The target was a bacterial large polyvalent protein-associated domain-containing protein, possibly a single domain of it: MSTCTIPTEENGRVTLADVVNRDKRFRYMLLSRLQSDCDYYLHYGERHPKGLWAGDEALQIEFMTKLYESFKADEKPEWLTMEQIRRYAAEMLGTGS

The starting design was an 89-residue minibinder: SLEELEELLKEVRKLKKEYRTKGKTPSKEEKRRIIKEFKEALQSVEKAEFREWILKRIEVIDLDDVEEFLFLMDNLIQKVIDAEEIANQ

Predicted starting complex, target first:
């Protein structure tokens, strides 16, 4: 079993399947929040994982990636690219640090 | 103060739970009060760039979209709480 599960203040425990199968409006809203959390973490939150919705750098990136991939090609958000997600991953997971 | 922010977050989370479980929406007056109190608490934030970053995110919230209001307010209040906790280290 490879179920990614996180505890949240909002819903107790949440799986990756729970979020990627939600309606499109929710997925855009959550993905936007995940990106905002990464920006906070890197620029204002001094790299404390508490500021991340997923509570962990690797889980944050995994949720962002899977949410991004859950959109059809013509429905990808115009405000986020996979290159940006990879850049967040590099900066947050310490690859090359 | 951190205590005021934590009470505000508890209010927002209570409203989120009631919305999710009962479909109950906060009144327009309640939403405006929460924003006002949050903005007042933001004045104690020392880093002006962070304070302005938060304020810009508040400005774009659609108050008629209850789910968006609750989701974004939860997020923004938590971020300020976390930043204040870091400043107290």
């Amino acid at each position: 079993m490879s179920t990614c599960t996180i505890p949240t203040e909002e819903n107790g425990r949440v799986t990756l399947a729970d979020v990627v199968n939600r309606d499109k409006r929710f997925r855009y809203m959550l993905l936007s929040r995940l990106q905002s959390d990464c920006d906070y973490y890197l620029h204002y939150g001094e790299r404390h994982p508490k500021g991340l919705w997923a509570g962990d750098e690797a889980l944050q990136i995994e949720f962002m990636t899977k949410l991004y991939e859950s959109f059809k090609a013509d429905e990808k958000p115009e405000w986020l690219t996979m290159e940006q997600i990879r850049r967040y991953a590099a900066e947050m997971l310490g690859t090359g640090s | 103060s951190l205590e005021e922010l934590e009470e505000l977050l508890k209010e927002v989370r209570k409203l989120k739970k009631e919305y999710r479980t009962k479909g109950k929406t906060p009144s327009k007056e309640e939403k405006r009060r929460i924003i006002k109190e949050f903005k007042e608490a933001l004045q104690s934030v020392e880093k002006a760039e962070f304070r302005e970053w938060i304020l810009k995110r508040i400005e774009v919230i659609d108050l008629d979209d209850v789910e968006e209001f609750l989701f974004l307010m939860d997020n923004l209040i938590q971020k300020v709480i976390d930043a204040e906790e870091i400043a107290n280290q």

The site centered on a helical stretch of the target bearing nonpolar M29 and L30, charged R25, R33 and D37, and aromatic Y40 and Y44. Target loops added E9, E10, G45, E46 and H48. The binder faced this surface mainly through helices 3 and 4.

All structures and outcomes here were computed, and none was checked by experiment. Each variant was made from, and compared with, the best design so far, called the parent.

## Variant 1: W53->S

W53, on binder helix 3, lay against target Y40 and Y44. Replacing it with serine had a large negative predicted effect, and the binder could no longer be placed reliably. Serine was probably too small and polar to cover the two tyrosines.

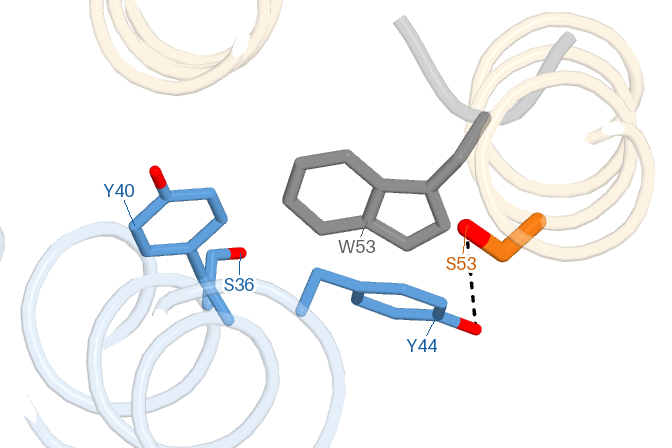
W53->S, with the old side chain in gray, the new one in orange, and target S36, Y40 and Y44 in blue. The close-ups each come from a single predicted structure, whose polar contacts are dashed; the discussion ignores those that don't recur across predictions.

## Variant 2: E49->L

Leucine replaced E49, a helix 3 residue that grazed target Y44. The predicted effect was neutral, and the parent was kept. Leucine made equally light contact, while binder E68 gained contact with target M29. A more hydrophobic side chain apparently offered little where it buried so little surface.

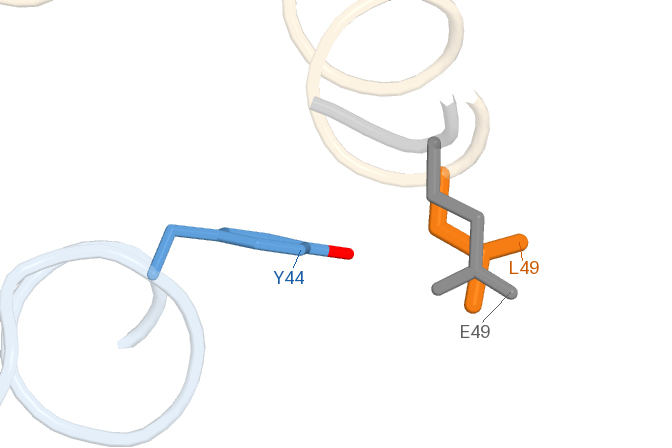
E49->L beside target Y44.

## Variant 3: A83->E

A83 on binder helix 4, in faint contact with target Y40, became glutamate. The predicted effect was negative. No dependable binding arrangement emerged, perhaps because a longer, charged side chain was hard to accommodate beside the tyrosine ring.

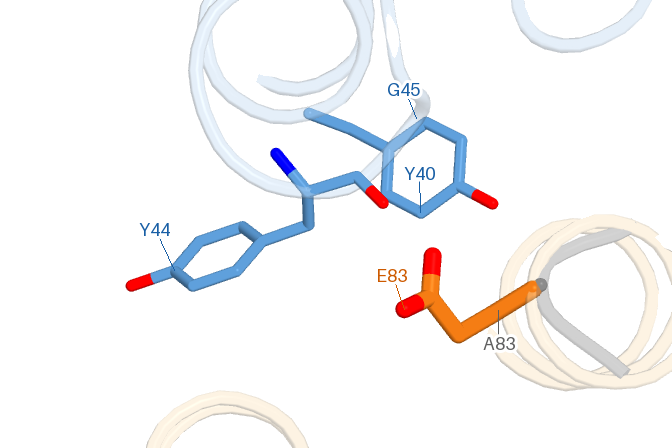
A83->E laid onto the parent's pose, with target Y40, Y44 and G45.

## Variant 4: N75->D

N75 on helix 4 rested against target R33 and hydrogen-bonded to it. With aspartate there, the predicted effect was strongly positive, and this variant became the parent.

D75 formed a salt bridge with R33, although it also sat near the like charge of target D37. Elsewhere, binder W53 reached target S36, and binder D82 gained packing and a hydrogen bond with target Y40. Because asparagine and aspartate are nearly the same shape, the added charge was the likely source of the gain.

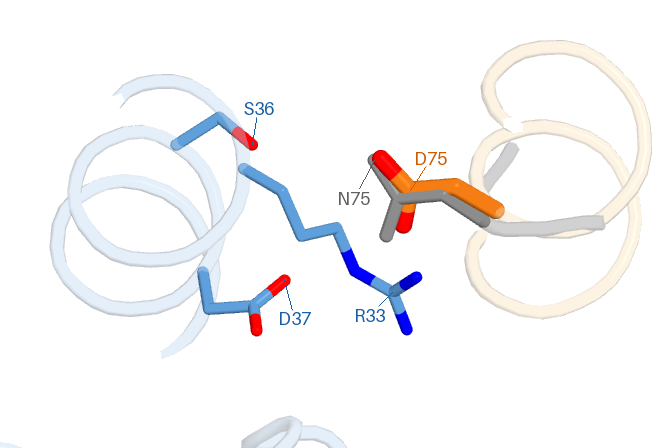
N75->D with target R33, S36 and D37.

## Variant 5: I86->N

Near the end of helix 4, I86 nestled against target loop residues G45, E46 and H48. Substituting asparagine had a negative predicted effect. N86 only brushed E46 and H48, and binder D82 lost its hold on target Y40. The polar amide seemed a poor replacement for isoleucine's nonpolar bulk.

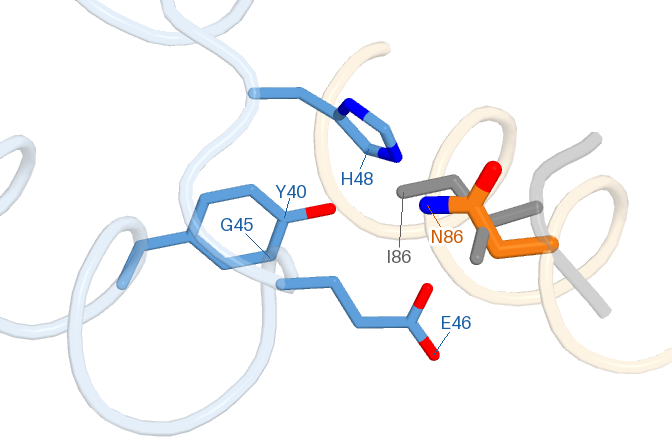
I86->N with target Y40, G45, E46 and H48.

## Variant 6: I86->V

The same isoleucine, packed against the target loop, was shortened to valine. The predicted effect was negative. V86 kept only a glancing contact with target E46, and binder D82 and A83 lost their hydrogen bonds to target Y40. Valine is also nonpolar and branched, so reach probably mattered as well.

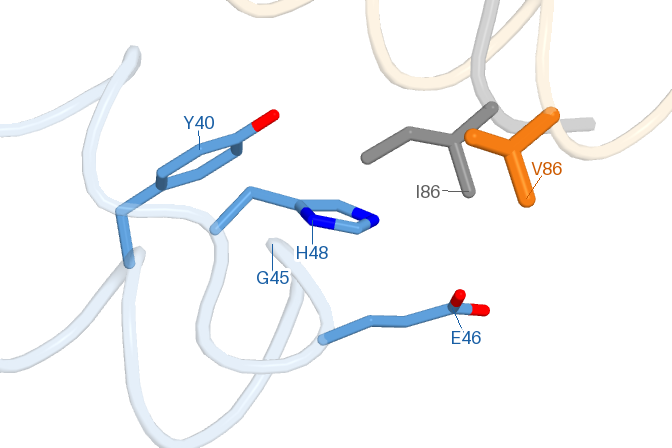
I86->V near target Y40, G45, E46 and H48.

## Variant 7: I86->E

Glutamate took the place of binder I86 against target G45, E46 and H48, with a negative predicted effect. The loop packing gave way to a likely repulsion from target E46. Binder D82 and A83 again lost their bonds to target Y40, and a new hydrogen bond from binder K79 to the backbone of target G51 evidently did not compensate.

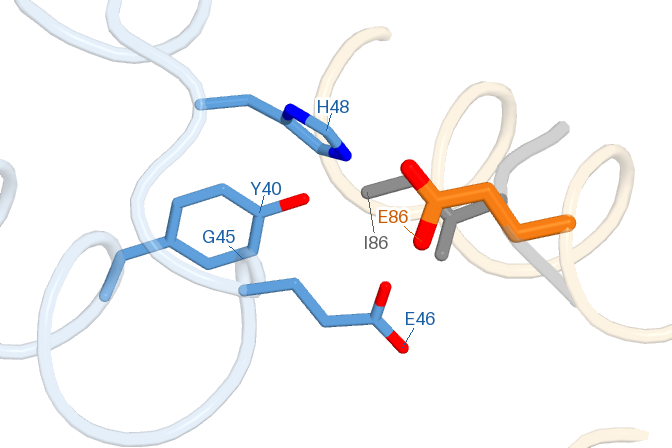
I86->E alongside target Y40, G45, E46 and H48.

## Variant 8: F71->Y

F71 on helix 4 sat against target M29, L30 and R33. Tyrosine added a single hydroxyl group, and the predicted effect was strongly negative. Y71 kept only R33, while binder R13 lost its salt bridge to target E9 and binder D82 parted from target Y40. Burying a hydroxyl without a hydrogen-bond partner is costly, which may explain why the ring left the nonpolar patch.

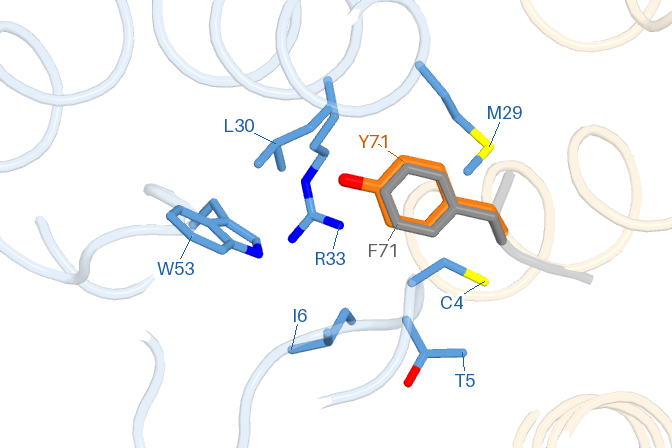
F71->Y among target residues including M29, L30, R33 and W53.

## Variant 9: R32->E and K47->N

In the parent, neither R32 on helix 2 nor K47 in the loop before helix 3 touched the target consistently. Changing them to glutamate and asparagine, respectively, had a positive predicted effect, and both substitutions were carried forward. E32 made no steady contact, and N47 merely grazed target Y44. These contacts did not explain the gain, and neither substitution could be credited alone.

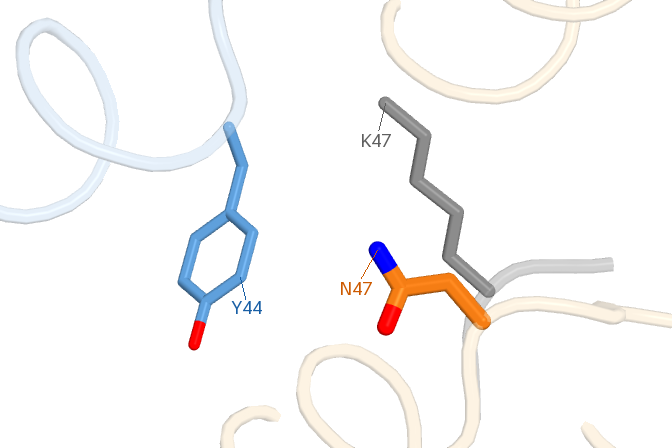
K47->N beside target Y44.

## Variant 10: D75->F

Binder D75, salt-bridged to target R33 and close to target D37, became phenylalanine. A large negative predicted effect followed, leaving the binder's placement uncertain. The substitution removed the charge pair and probably forced a bulky nonpolar ring between charged residues.

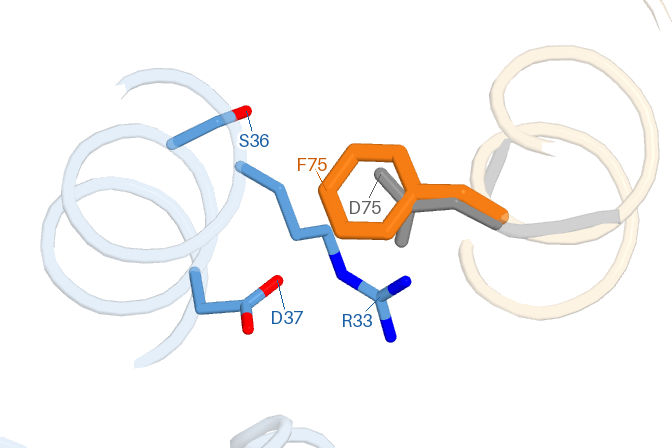
D75->F laid onto the parent's pose, with target R33, S36 and D37.

## Variant 11: F50->S

F50 on helix 3 shared target Y40 and Y44 with binder W53. For serine at position 50, the predicted effect was strongly negative, and no reliable complex was obtained. Together with W53->S, this suggested that the tyrosine patch needed both binder rings.

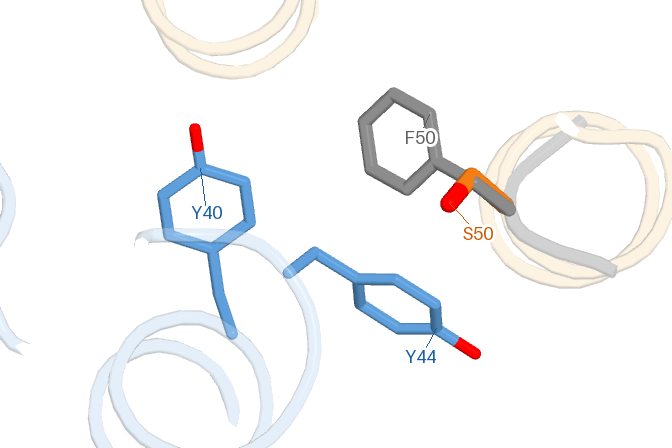
F50->S superimposed on the parent's pose, with target Y40 and Y44.

## Variant 12: N47->V

Valine replaced the binder's loop residue N47, which lightly touched target Y44. The predicted effect was large and negative. V47 had no steady target contact, and binder I86 lost its packing on target G45, E46 and H48. Valine tolerates fewer backbone conformations than asparagine or lysine, so it may have strained the loop and disturbed the interface indirectly.

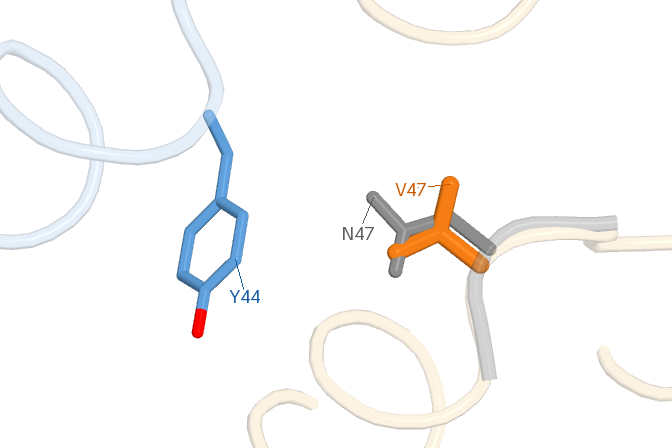
N47->V near target Y44.

## Variant 13: R20->N and F71->Y

This variant changed R20 on helix 1, which formed a salt bridge with target E10, and binder F71, which lay on target M29, L30 and R33. Together the substitutions had a strongly negative predicted effect.

N20 hydrogen-bonded to E10, but Y71 scarcely reached R33. Binder A83 lost its backbone hydrogen bond to target Y40, and binder I86 came off target G45. F71->Y had been very damaging alone and could account for the result, leaving the role of R20->N unresolved.

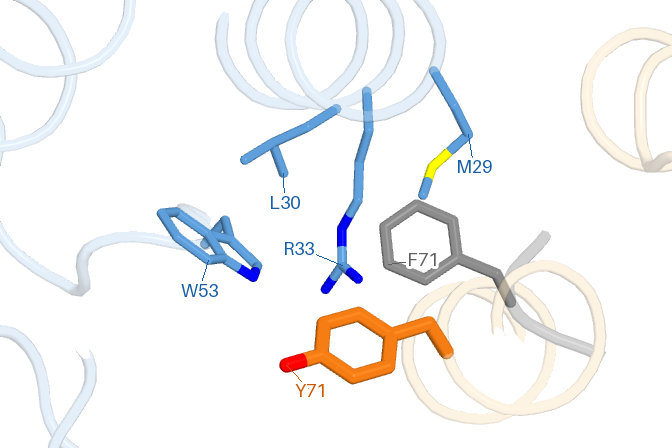
F71->Y with target M29, L30, R33 and W53.

## Variant 14: D75->N

Binder D75, the charge partner of target R33, was returned to asparagine. The predicted effect was negative. N75 still lay against R33, but a hydrogen bond replaced the salt bridge. Binder E68 gained contact with target M29, and binder K79 no longer sat near R33. The reversal supported the inference that charge mattered at position 75.

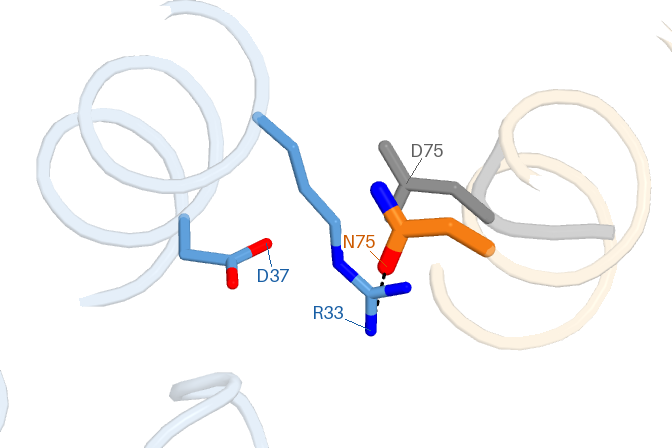
D75->N with target R33 and D37.

## Variant 15: K79->H

K79 on helix 4 formed a salt bridge with target D37, met target Y40 through packing and a backbone hydrogen bond, and lay near the like charge of target R33. Histidine here had a negative predicted effect. H79 kept the Y40 contacts and packed against D37 with a hydrogen bond. Being mostly uncharged at neutral pH, it probably could not replace lysine's attraction to the aspartate.

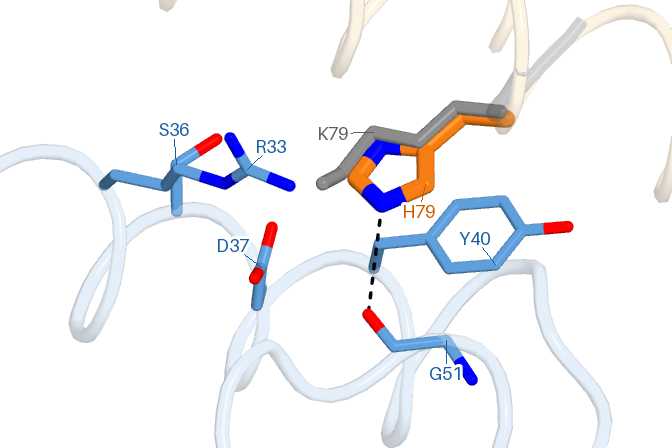
K79->H with target R33, S36, D37, Y40 and G51.

## Variant 16: D74->E

D74 on helix 4, near the like charge of target E9, was lengthened to glutamate. The predicted effect was positive, making this the new parent. E74 remained close to E9, so the local contacts offered no explanation. The gain may have arisen farther away, where binder D62 formed a salt bridge with target R25, binder D65 packed against that arginine, and binder E68 met target M29. Binder I86, however, lost contact with target H48.

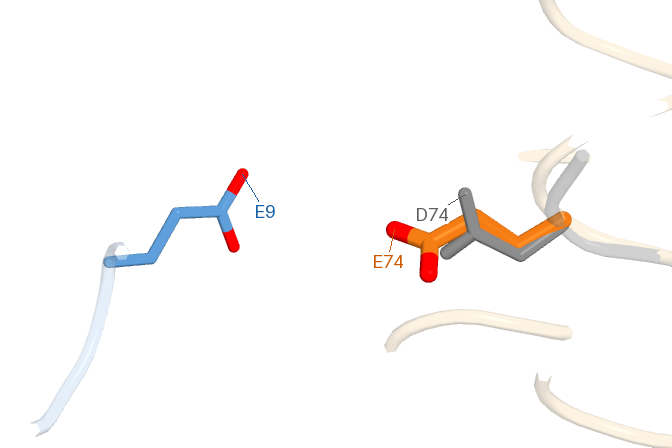
D74->E beside target E9.

## Variant 17: D75->Y

Tyrosine was substituted for binder D75, which paired with target R33. The predicted effect was strongly negative. Y75 lay against target R33, S36 and D37 and hydrogen-bonded to the side chain and backbone of D37. However, the binder shifted, losing the D62 salt bridge and D65 packing at target R25, and the E67 contact with target M29. The new contacts apparently could not repay the lost charge and the displacement.

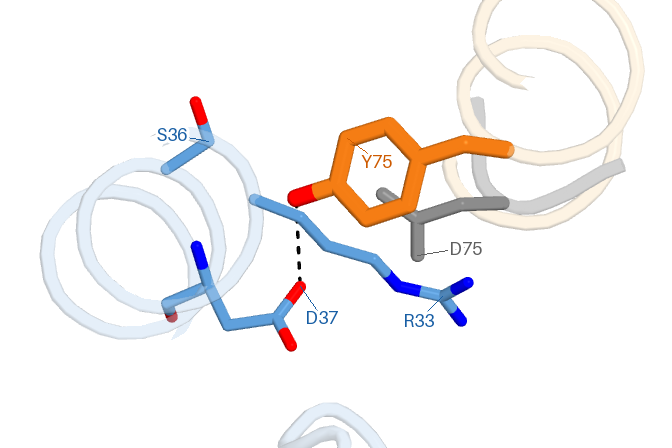
D75->Y with target R33, S36 and D37.

## Variant 18: W53->M

In this parent, binder W53 spanned target S36, D39, Y40 and Y44. Changing it to methionine produced a large negative predicted effect, with no well-defined placement on the target. Since serine had also fared badly, the position seemed to need tryptophan's broad, rigid ring, which even a hydrophobic chain could not imitate.

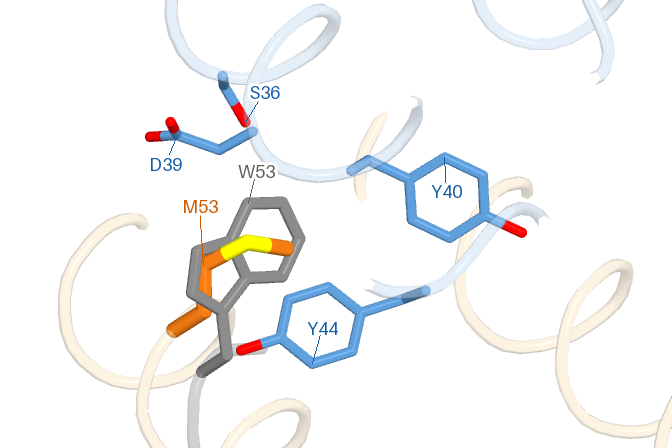
W53->M with target S36, D39, Y40 and Y44.

## Variant 19: R20->Y and D65->Y

Tyrosines replaced binder R20, salt-bridged to target E10, and binder loop residue D65, salt-bridged to target R25. The predicted effect was neutral, so the parent stood. Y20 had no steady contact, while Y65 still leaned on R25. Binder E67 moved from target M29 to F26, binder E68 paired with R25, and binder L72 reached M29. These gains may have offset the lost salt bridges, although the two substitutions could not be judged separately.

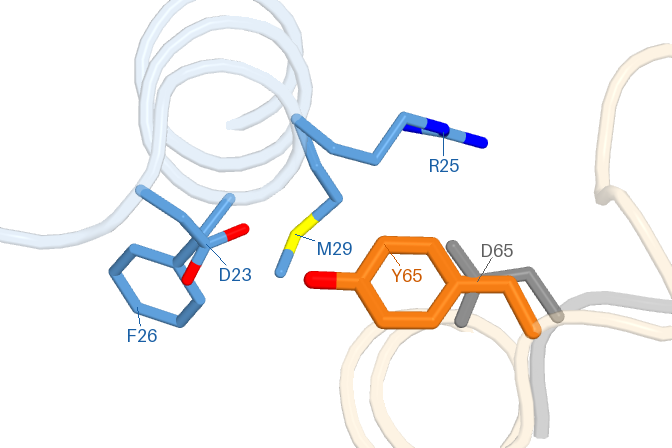
D65->Y with target D23, R25, F26 and M29.

## The resulting design

The best design was variant 16, which carried R32->E, K47->N, D74->E and N75->D: SLEELEELLKEVRKLKKEYRTKGKTPSKEEKERIIKEFKEALQSVENAEFREWILKRIEVIDLDDVEEFLFLMEDLIQKVIDAEEIANQ

Relative to the start, the combined predicted effect was strongly positive, and the interface was modelled with confidence.

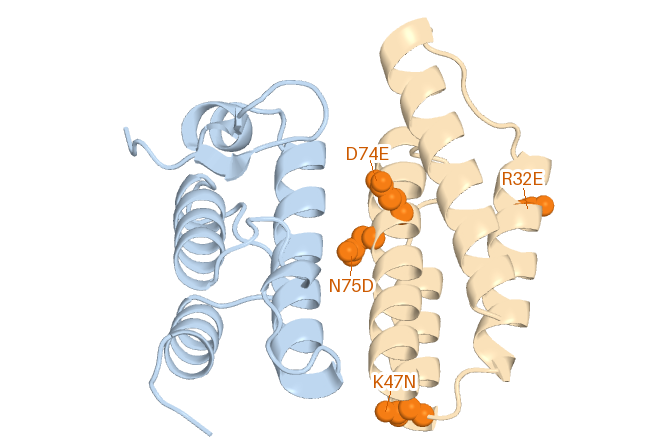
The final complex, with the target in pale blue, the binder in pale orange, and side chains that differ from the start as orange spheres.

The predictions favored a binder with two aromatic anchors: F50 and W53 together over target Y40 and Y44, and F71 on target M29, L30 and R33. Between them, they favored complementary charges, with a compact, acidic D75 facing target R33 and a basic K79 facing target D37. At the end of helix 4, isoleucine at 86 suited the target loop, and alanine was preferred to glutamate at 83. The best model also paired binder D62 and D65 with target R25, binder D82 with target K50, and binder R20 with target E10, although none of these was tested alone. Binder E74, and E32 together with N47, were favored for less clear reasons.

The binder changes to avoid, by these predictions, were loss of the ring at 50 or 53, a hydroxyl on the ring at 71, neutral or bulky residues at 75, histidine at 79, valine at 47, and shorter, polar or acidic side chains at 86.